# Designing a minibinder for a Streptomyces acyl carrier protein

The target is an acyl carrier protein from Streptomyces.

Target sequence: MSTIKEQVIQLIATQLGVKEQEVTPEKSLVDDLGADSEDTLELKVVLEDHFGIVIPDEEAERIRTVQHAINYAMASR

Starting binder: PSEAEMRAAIERQLDGLRKYFREVLRKMAETGPEKVDEKLVDEHFAKLIEIQEMVEKEEDPAAIQEKIDELIAILESGEGEEIRELLNQ

A model of the two together, with the target as the first chain:
Amino acid sequence: MSTIKEQVIQLIATQLGVKEQEVTPEKSLVDDLGADSEDTLELKVVLEDHFGIVIPDEEAERIRTVQHAINYAMASR
Amino acid sequence: PSEAEMRAAIERQLDGLRKYFREVLRKMAETGPEKVDEKLVDEHFAKLIEIQEMVEKEEDPAAIQEKIDELIAILESGEGEEIRELLNQ
Repeated sequence: MSTIKEQVIQLIATQLGVKEQEVTPEKSLVDDLGADSEDTLELKVVLEDHFGIVIPDEEAERIRTVQHAINYAMASR
Repeated sequence: PSEAEMRAAIERQLDGLRKYFREVLRKMAETGPEKVDEKLVDEHFAKLIEIQEMVEKEEDPAAIQEKIDELIAILESGEGEEIRELLNQ
């Protein structure tokens, strides 16, 4: 069974079309991993569906790095 | 306490810590980044994530409890002051 961190990394890698090994906590979704605005909106939906949660827009705006996505998923369990 | 009792106590403490940090995330979204150092918040989250991974790997309950105690001590110390002030708004 994969950890929450591993699950988030896998979801990001799949959504952005990058290798999992490129998805490290310090990476910026936009600047380092190449996410555009459509990618970020879709990633929000993917995270919500996977974890069964709702991410308010103002909180989603603060998910800018891989670490931030992991933090949010961890805290929302 | 039995191992089962120790693991149950660990899960209750983790649940409380997750809720504490969930409130931090909510307050940061409400007030903006100037109220608290985001790098400091990330560092504290990294410690919570480490603890959760230790639980998932079924590491020694005593070692897990020690990490929980360390994180709580940090949150109650001067390093936790910005977060506590944020939560009091």

Every structure and binding effect described here is a computer prediction, not a measurement.

## R18→D/A29→R/L48→V

Does R18→D/A29→R/L48→V help or hurt the starting binder, our first template? It is predicted to hurt badly, leaving no reliable binding pose. In the template, R18 and L48 touch the target's M74, while A29 fits against the target's E58 and E59. Arginine could complement those acids, but it is much bulkier than alanine. Any of the three substitutions could be responsible.

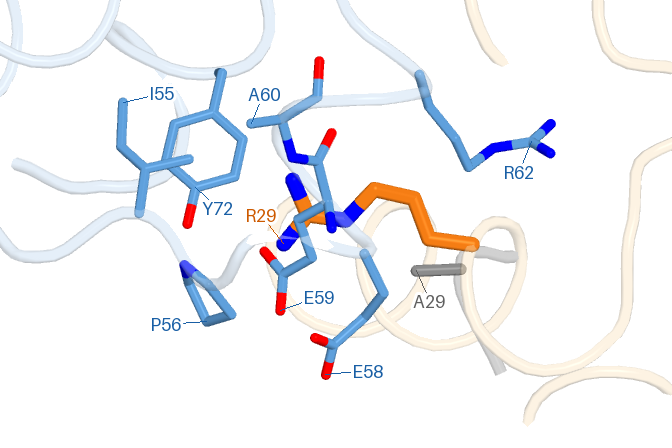
A29→R overlaid on the template's pose near target E58, E59 and R62, with the old side chain gray, the new one orange and target residues blue. In every panel, a dashed line is a polar contact in that particular model; the text goes by what most predictions agree on, which may be fewer bonds.

## R22→E/E38→V/F45→Y

Does R22→E/E38→V/F45→Y make the binder less effective? Yes, far less by prediction, and the complex cannot be modelled with confidence. The template's R22 forms a salt bridge with target E59, its E38 pairs with target R62 and R64, and its F45 lies against target N71 and A75. Reversing one charge and erasing another plausibly costs both pairings, though the tyrosine may also matter.

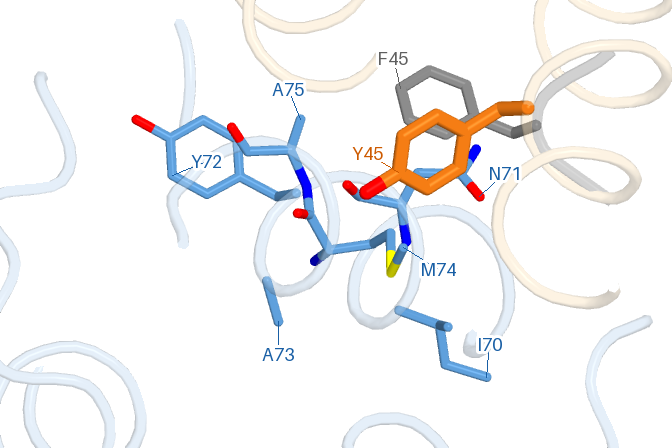
F45→Y overlaid on the template's pose beside target N71, M74 and A75.

## R22→K/L25→M/M28→I

What happens to binding with R22→K/L25→M/M28→I, all in the first helix? It likely drops sharply. K22 still touches target Y72 and A75 but loses arginine's E59 salt bridge and Y72 hydrogen bond. M25 adds target N71 to its Y72 contact, while I28 only grazes target R62, which binder P33 now meets. Binder E38 also loses target R64. These linked changes leave the cause open.

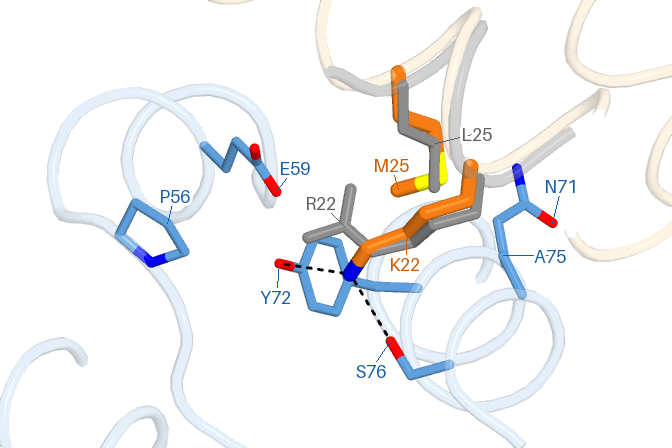
R22→K and L25→M near target E59, N71, Y72 and A75.

## R18→E/R22→P/M28→Y

Suppose you need a binder at least as good as the template: does R18→E/R22→P/M28→Y clear that bar? No, it is predicted to fall far short, with no dependable pose. It replaces side chains that touch target M74, Y72 and R62, respectively. Proline cannot donate a backbone hydrogen bond and may distort the first helix, but its effect is not isolated.

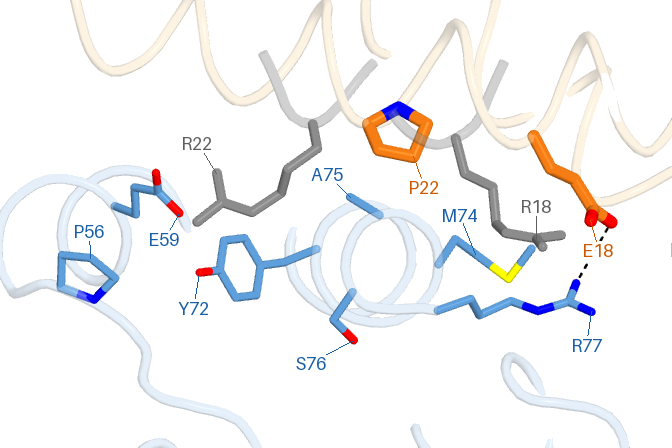
R22→P and R18→E with target E59, Y72, M74 and R77.

## E56→D/L71→Q

Is E56→D/L71→Q a help or a hindrance? A help, the prediction says, and this candidate becomes the template. In the second helix, E56 rested against target T3. The shorter D56 instead forms a salt bridge with target R77, which binder Q52 now touches too. Binder position 71, in the third helix, has no lasting target contact before or after. The new charge pair is an attractive explanation, though Q71 could contribute indirectly.

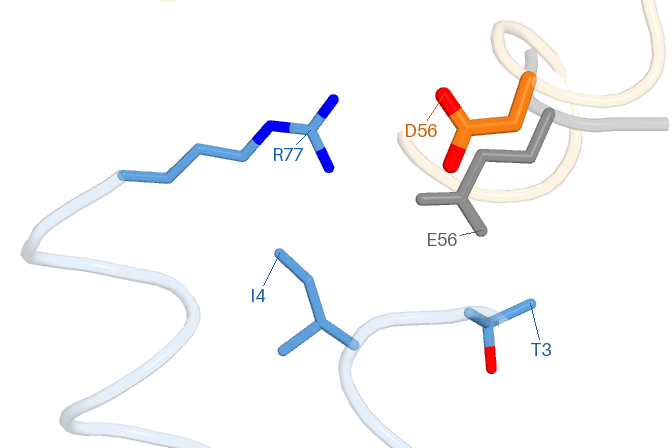
E56→D with target T3 and R77.

## L25→E/F45→W/I49→T

Does L25→E/F45→W/I49→T weaken the binder? Yes, severely in the prediction, which yields no trustworthy pose. The template's L25 contacts target Y72, F45 contacts target N71 and A75, and I49 contacts target I70 and M74. This largely nonpolar surface probably suits a charge, a larger ring and a small polar group poorly, at least in combination.

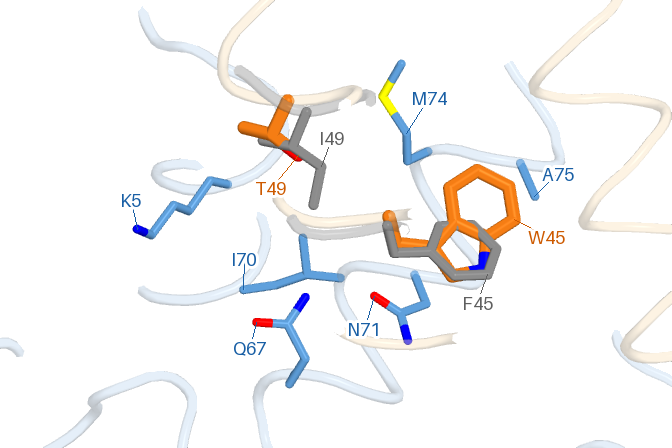
I49→T and F45→W overlaid on the template's pose near target I70, N71, M74 and A75.

## R22→Q/L25→I/D42→Q

How does binding respond to R22→Q/L25→I/D42→Q? It likely falls steeply, and the binder's placement becomes uncertain. Glutamine removes the charge of R22, which pairs with target E59, and of D42, which touches target Q67 and hydrogen-bonds to target N71. Isoleucine reshapes the side chain facing target Y72. Without a firm pose, their effects cannot be traced.

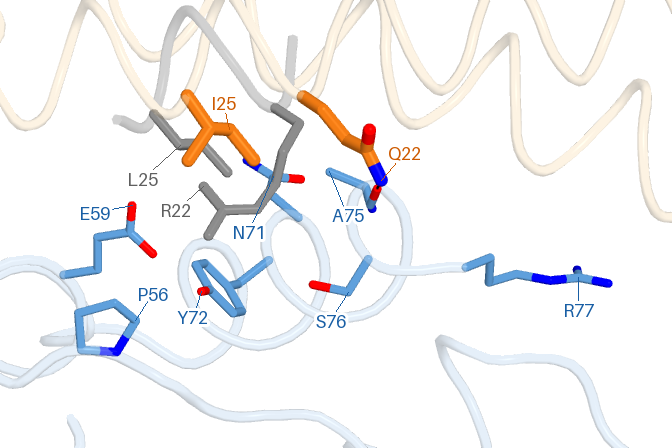
R22→Q and L25→I near target E59, Y72 and A75.

## E53→L

Does E53→L at least match the template? No, it is predicted to fall short. Binder E53, in the second helix, lies against target T3, whereas leucine hardly reaches it. This edge of the interface may prefer a polar side chain, since leucine gains little burial here.

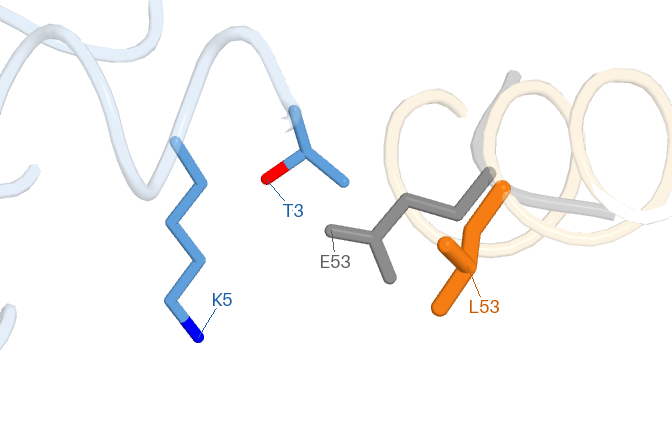
E53→L beside target T3 and K5.

## M28→E/E38→W

Does M28→E/E38→W help or hurt? It hurts predicted binding greatly. Binder M28 leaned on target R62, and E28 only brushes it despite their opposite charges. W38 touches target R62 and H68 but cannot reproduce glutamate's salt bridges to R62 and R64. Aromatic contact may be a poor trade for charge pairing, although both substitutions could contribute.

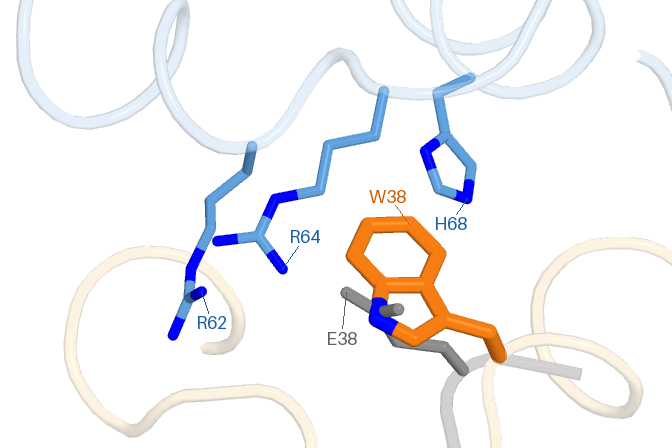
E38→W with target R62, R64 and H68.

## E38→N

Does E38→N leave the binder less effective? Yes, according to the prediction. Asparagine hydrogen-bonds to target R62, but the salt bridges with R62 and R64 are gone. Because this substitution comes alone, it is direct evidence that glutamate's charge, reach or both suit this pair of arginines.

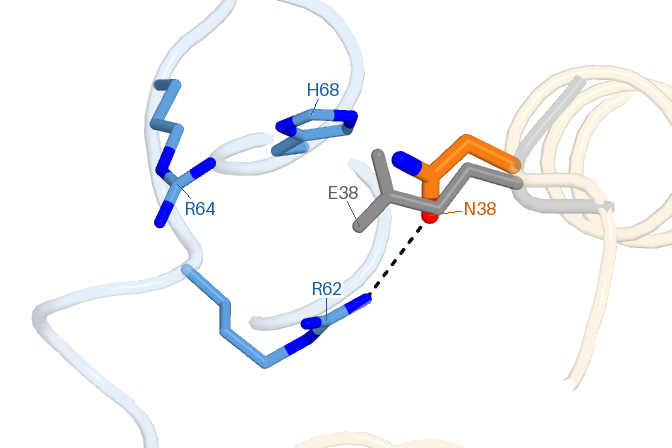
E38→N facing target R62 and R64.

## R18→K/D42→N/L48→M

What becomes of binding with R18→K/D42→N/L48→M? It likely goes down a long way. K18 keeps target M74 but leaves target R77, and N42 preserves aspartate's contacts with target Q67 and N71. M48 largely withdraws from M74, which binder F45 now touches. Binder Q52 and D56 also lose R77. Chemically mild swaps seem able, together, to loosen this whole end of the interface.

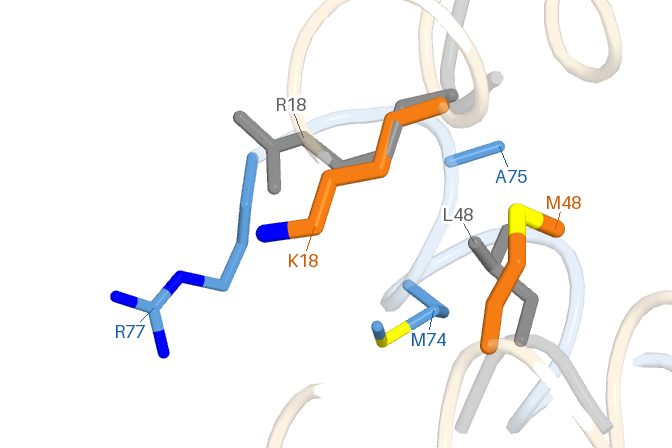
R18→K and L48→M near target M74 and R77.

## P33→D/E38→K

If the template sets the bar, does P33→D/E38→K clear it? No, the prediction puts it far below. In the binder's loop, D33 turns a glancing contact with target R62 into a salt bridge, and binder M28 gains a backbone hydrogen bond to that arginine. K38, however, places positive charge beside target R62 and R64. Repulsion where there was attraction probably outweighs the gains.

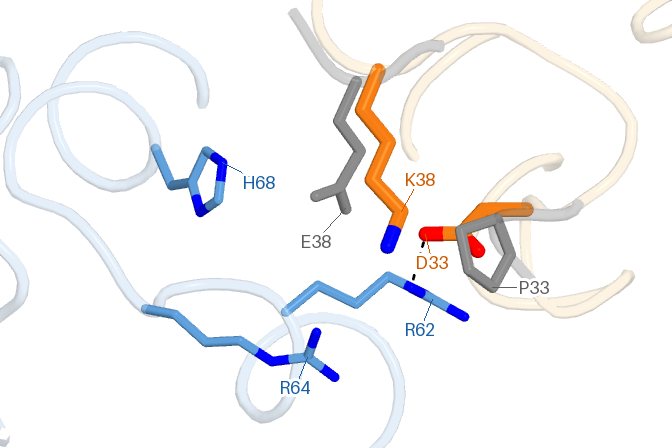
E38→K and P33→D around target R62 and R64.

## R22→K

Does R22→K on its own help or hurt? It is predicted to help, and this candidate becomes the template. Arginine paired with target E59 and touched target A75. Lysine gives up the salt bridge, lies along Y72 and A75, and hydrogen-bonds to target S76, perhaps a better fit for its slimmer tip. Its earlier poor showing may therefore reflect the accompanying L25→M/M28→I or the different template.

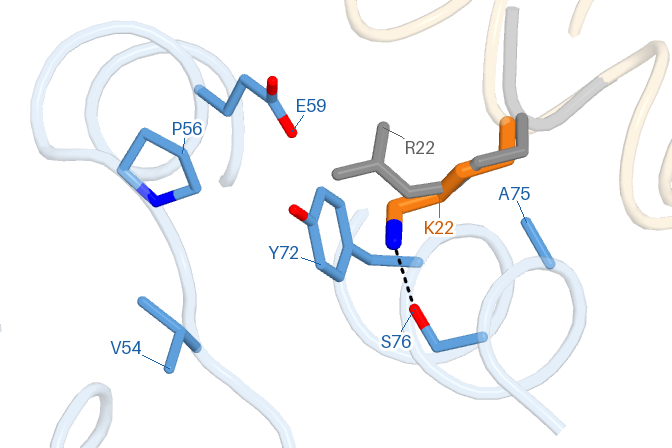
R22→K with target E59, Y72, A75 and S76.

## F45→Y

Does F45→Y reduce the binder's effectiveness? Yes, the predicted loss is large. Tyrosine retains phenylalanine's contacts with target N71 and A75 and adds M74, but binder K22 loses its Y72 contact and S76 hydrogen bond. The extra hydroxyl may be hard to accommodate, shifting the binder at a neighboring site's expense.

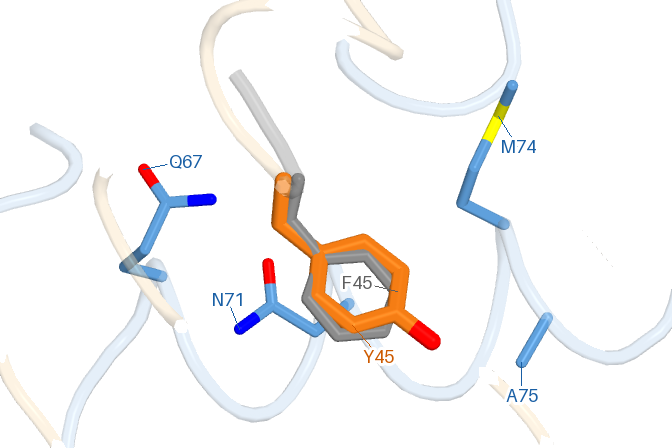
F45→Y against target N71, M74 and A75.

## Q52→N

What happens to binding with Q52→N? It likely stays put, and the template is kept. The shorter amide still touches target M74 but no longer reaches target R77, while binder R18 picks up an R77 contact. That exchange may explain why the shortening is tolerated.

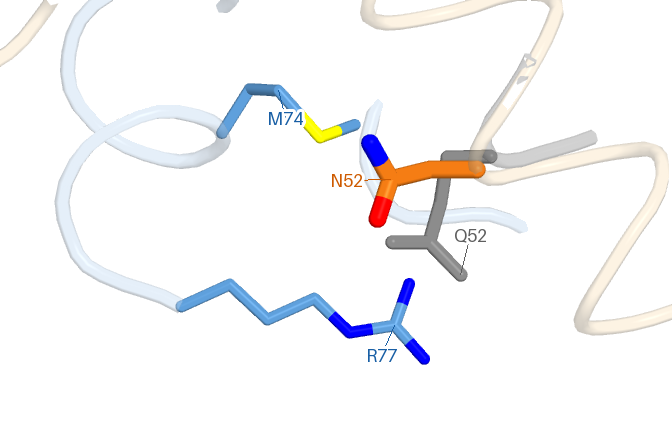
Q52→N beside target M74 and R77.

## D42→E

Is D42→E at least as good as the template? No, its predicted binding is weaker. Glutamate keeps the hydrogen bond to target N71 but loses the contact with Q67. Elsewhere, binder E38 loses target R64 and binder I49 loses target I70. With the charge unchanged, the added length probably nudges the second helix out of place.

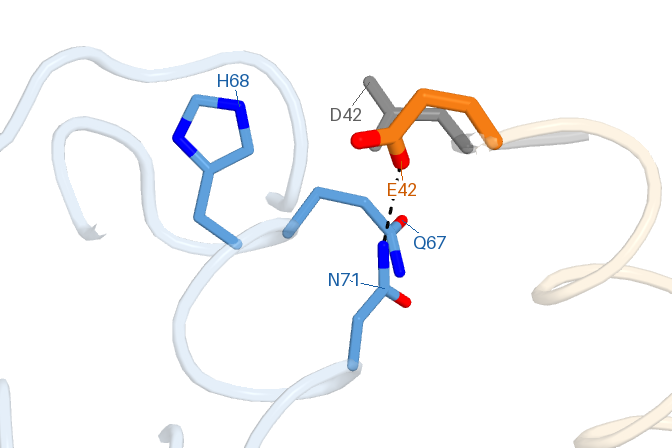
D42→E near target Q67, H68 and N71.

## E34→L/D42→P/D56→T

Does E34→L/D42→P/D56→T work for or against the binder? Strongly against, by prediction, with no credible pose remaining. Binder E34, in the loop, had no stable target contact. Proline removes the side chain that hydrogen-bonds to target N71 and may bend the second helix, while threonine lacks the charge that pairs with target R77. Either change could be costly.

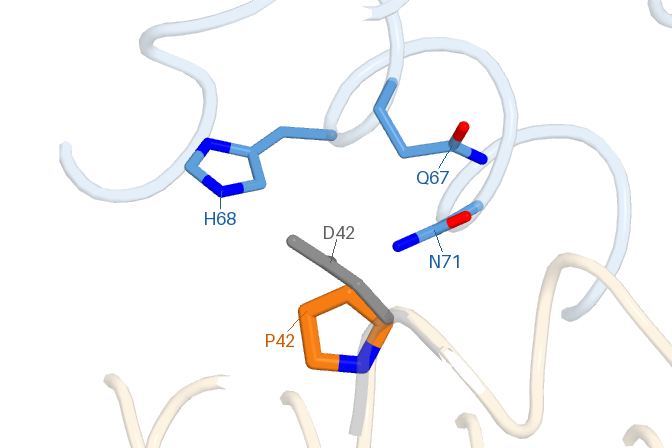
D42→P overlaid on the template's pose near target Q67 and N71.

## I49→W

Does I49→W make the binder less effective? Yes, much less in the model. Tryptophan keeps isoleucine's contacts with target I70 and M74 and extends to target K5 and Q67, while binder R18 moves away from target M74 and R77. The large ring may prop the surfaces apart, so wider contact need not mean a better fit.

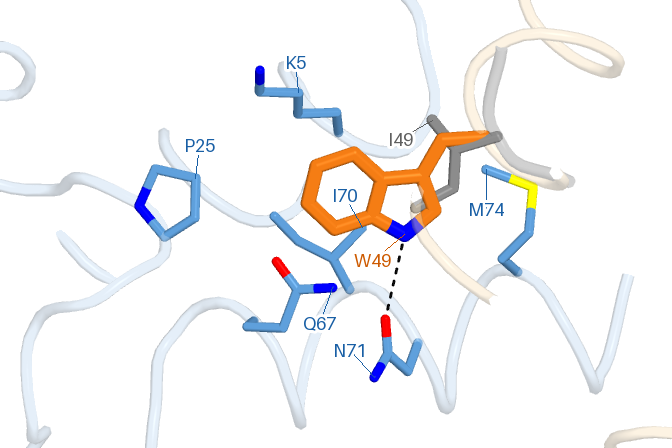
I49→W among target K5, Q67, I70 and M74.

## E30→T/H44→Q/I74→E

Where does binding go with E30→T/H44→Q/I74→E? It likely goes up, making this candidate the template. None of the replaced binder residues had a persistent target contact. T30 now skims target E58, Q44 and E74 still make no lasting contact, and binder R18 gains one with target R77. Removing an acid near E58 might ease repulsion, but the contacts do not really explain the gain.

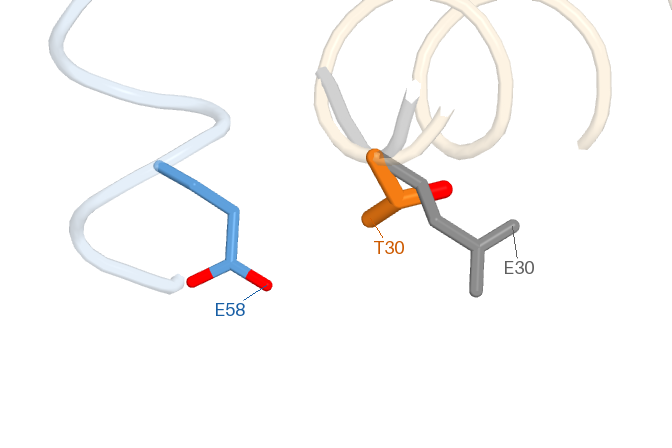
E30→T near target E58.

## The final design

The best design carries R22→K/E30→T/H44→Q/E56→D/L71→Q/I74→E. It is predicted to bind far better than the starting binder, with a confidently modelled interface.

Final sequence: PSEAEMRAAIERQLDGLRKYFKEVLRKMATTGPEKVDEKLVDEQFAKLIEIQEMVDKEEDPAAIQEKIDEQIAELESGEGEEIRELLNQ

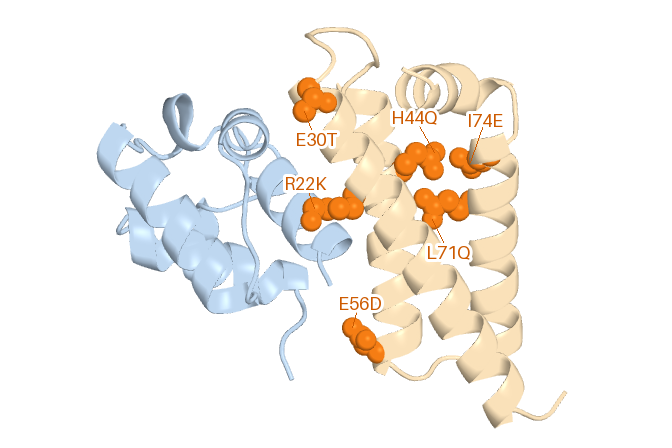
The final complex, with the target pale blue, the binder pale orange and side chains that differ from the start shown as orange spheres.

## What this target wants from a binder

The predictions favor a nonpolar center with well-placed acids at either end. In the center, binder L25 meets target Y72, F45 meets target N71 and A75, and L48 and I49 meet target M74. Size appears important: tyrosine at 45 and tryptophan at 49 each sharply lower predicted binding.

At one end, the predictions favor binder E38 between target R62 and R64, since neutral or positive replacements appear only in weaker candidates. At the other, binder D56 pairs with target R77, though it arrived alongside another substitution.

Among the polar contacts, lysine is favored over arginine at binder 22, reaching target S76, and aspartate over glutamate at 42, beside target Q67 and N71. Position 52 accepts either amide, while 53 prefers glutamate to leucine. Binder R18, M28 and A29 complete the interface against target R77, R62 and E58/E59, respectively, but were changed only in combinations, so their needs are less certain.

The predictions argue against extra bulk in the center, positive charge facing target R62 and R64, and probably proline within the binding helices. They favor judging each new contact by what it costs elsewhere in the interface.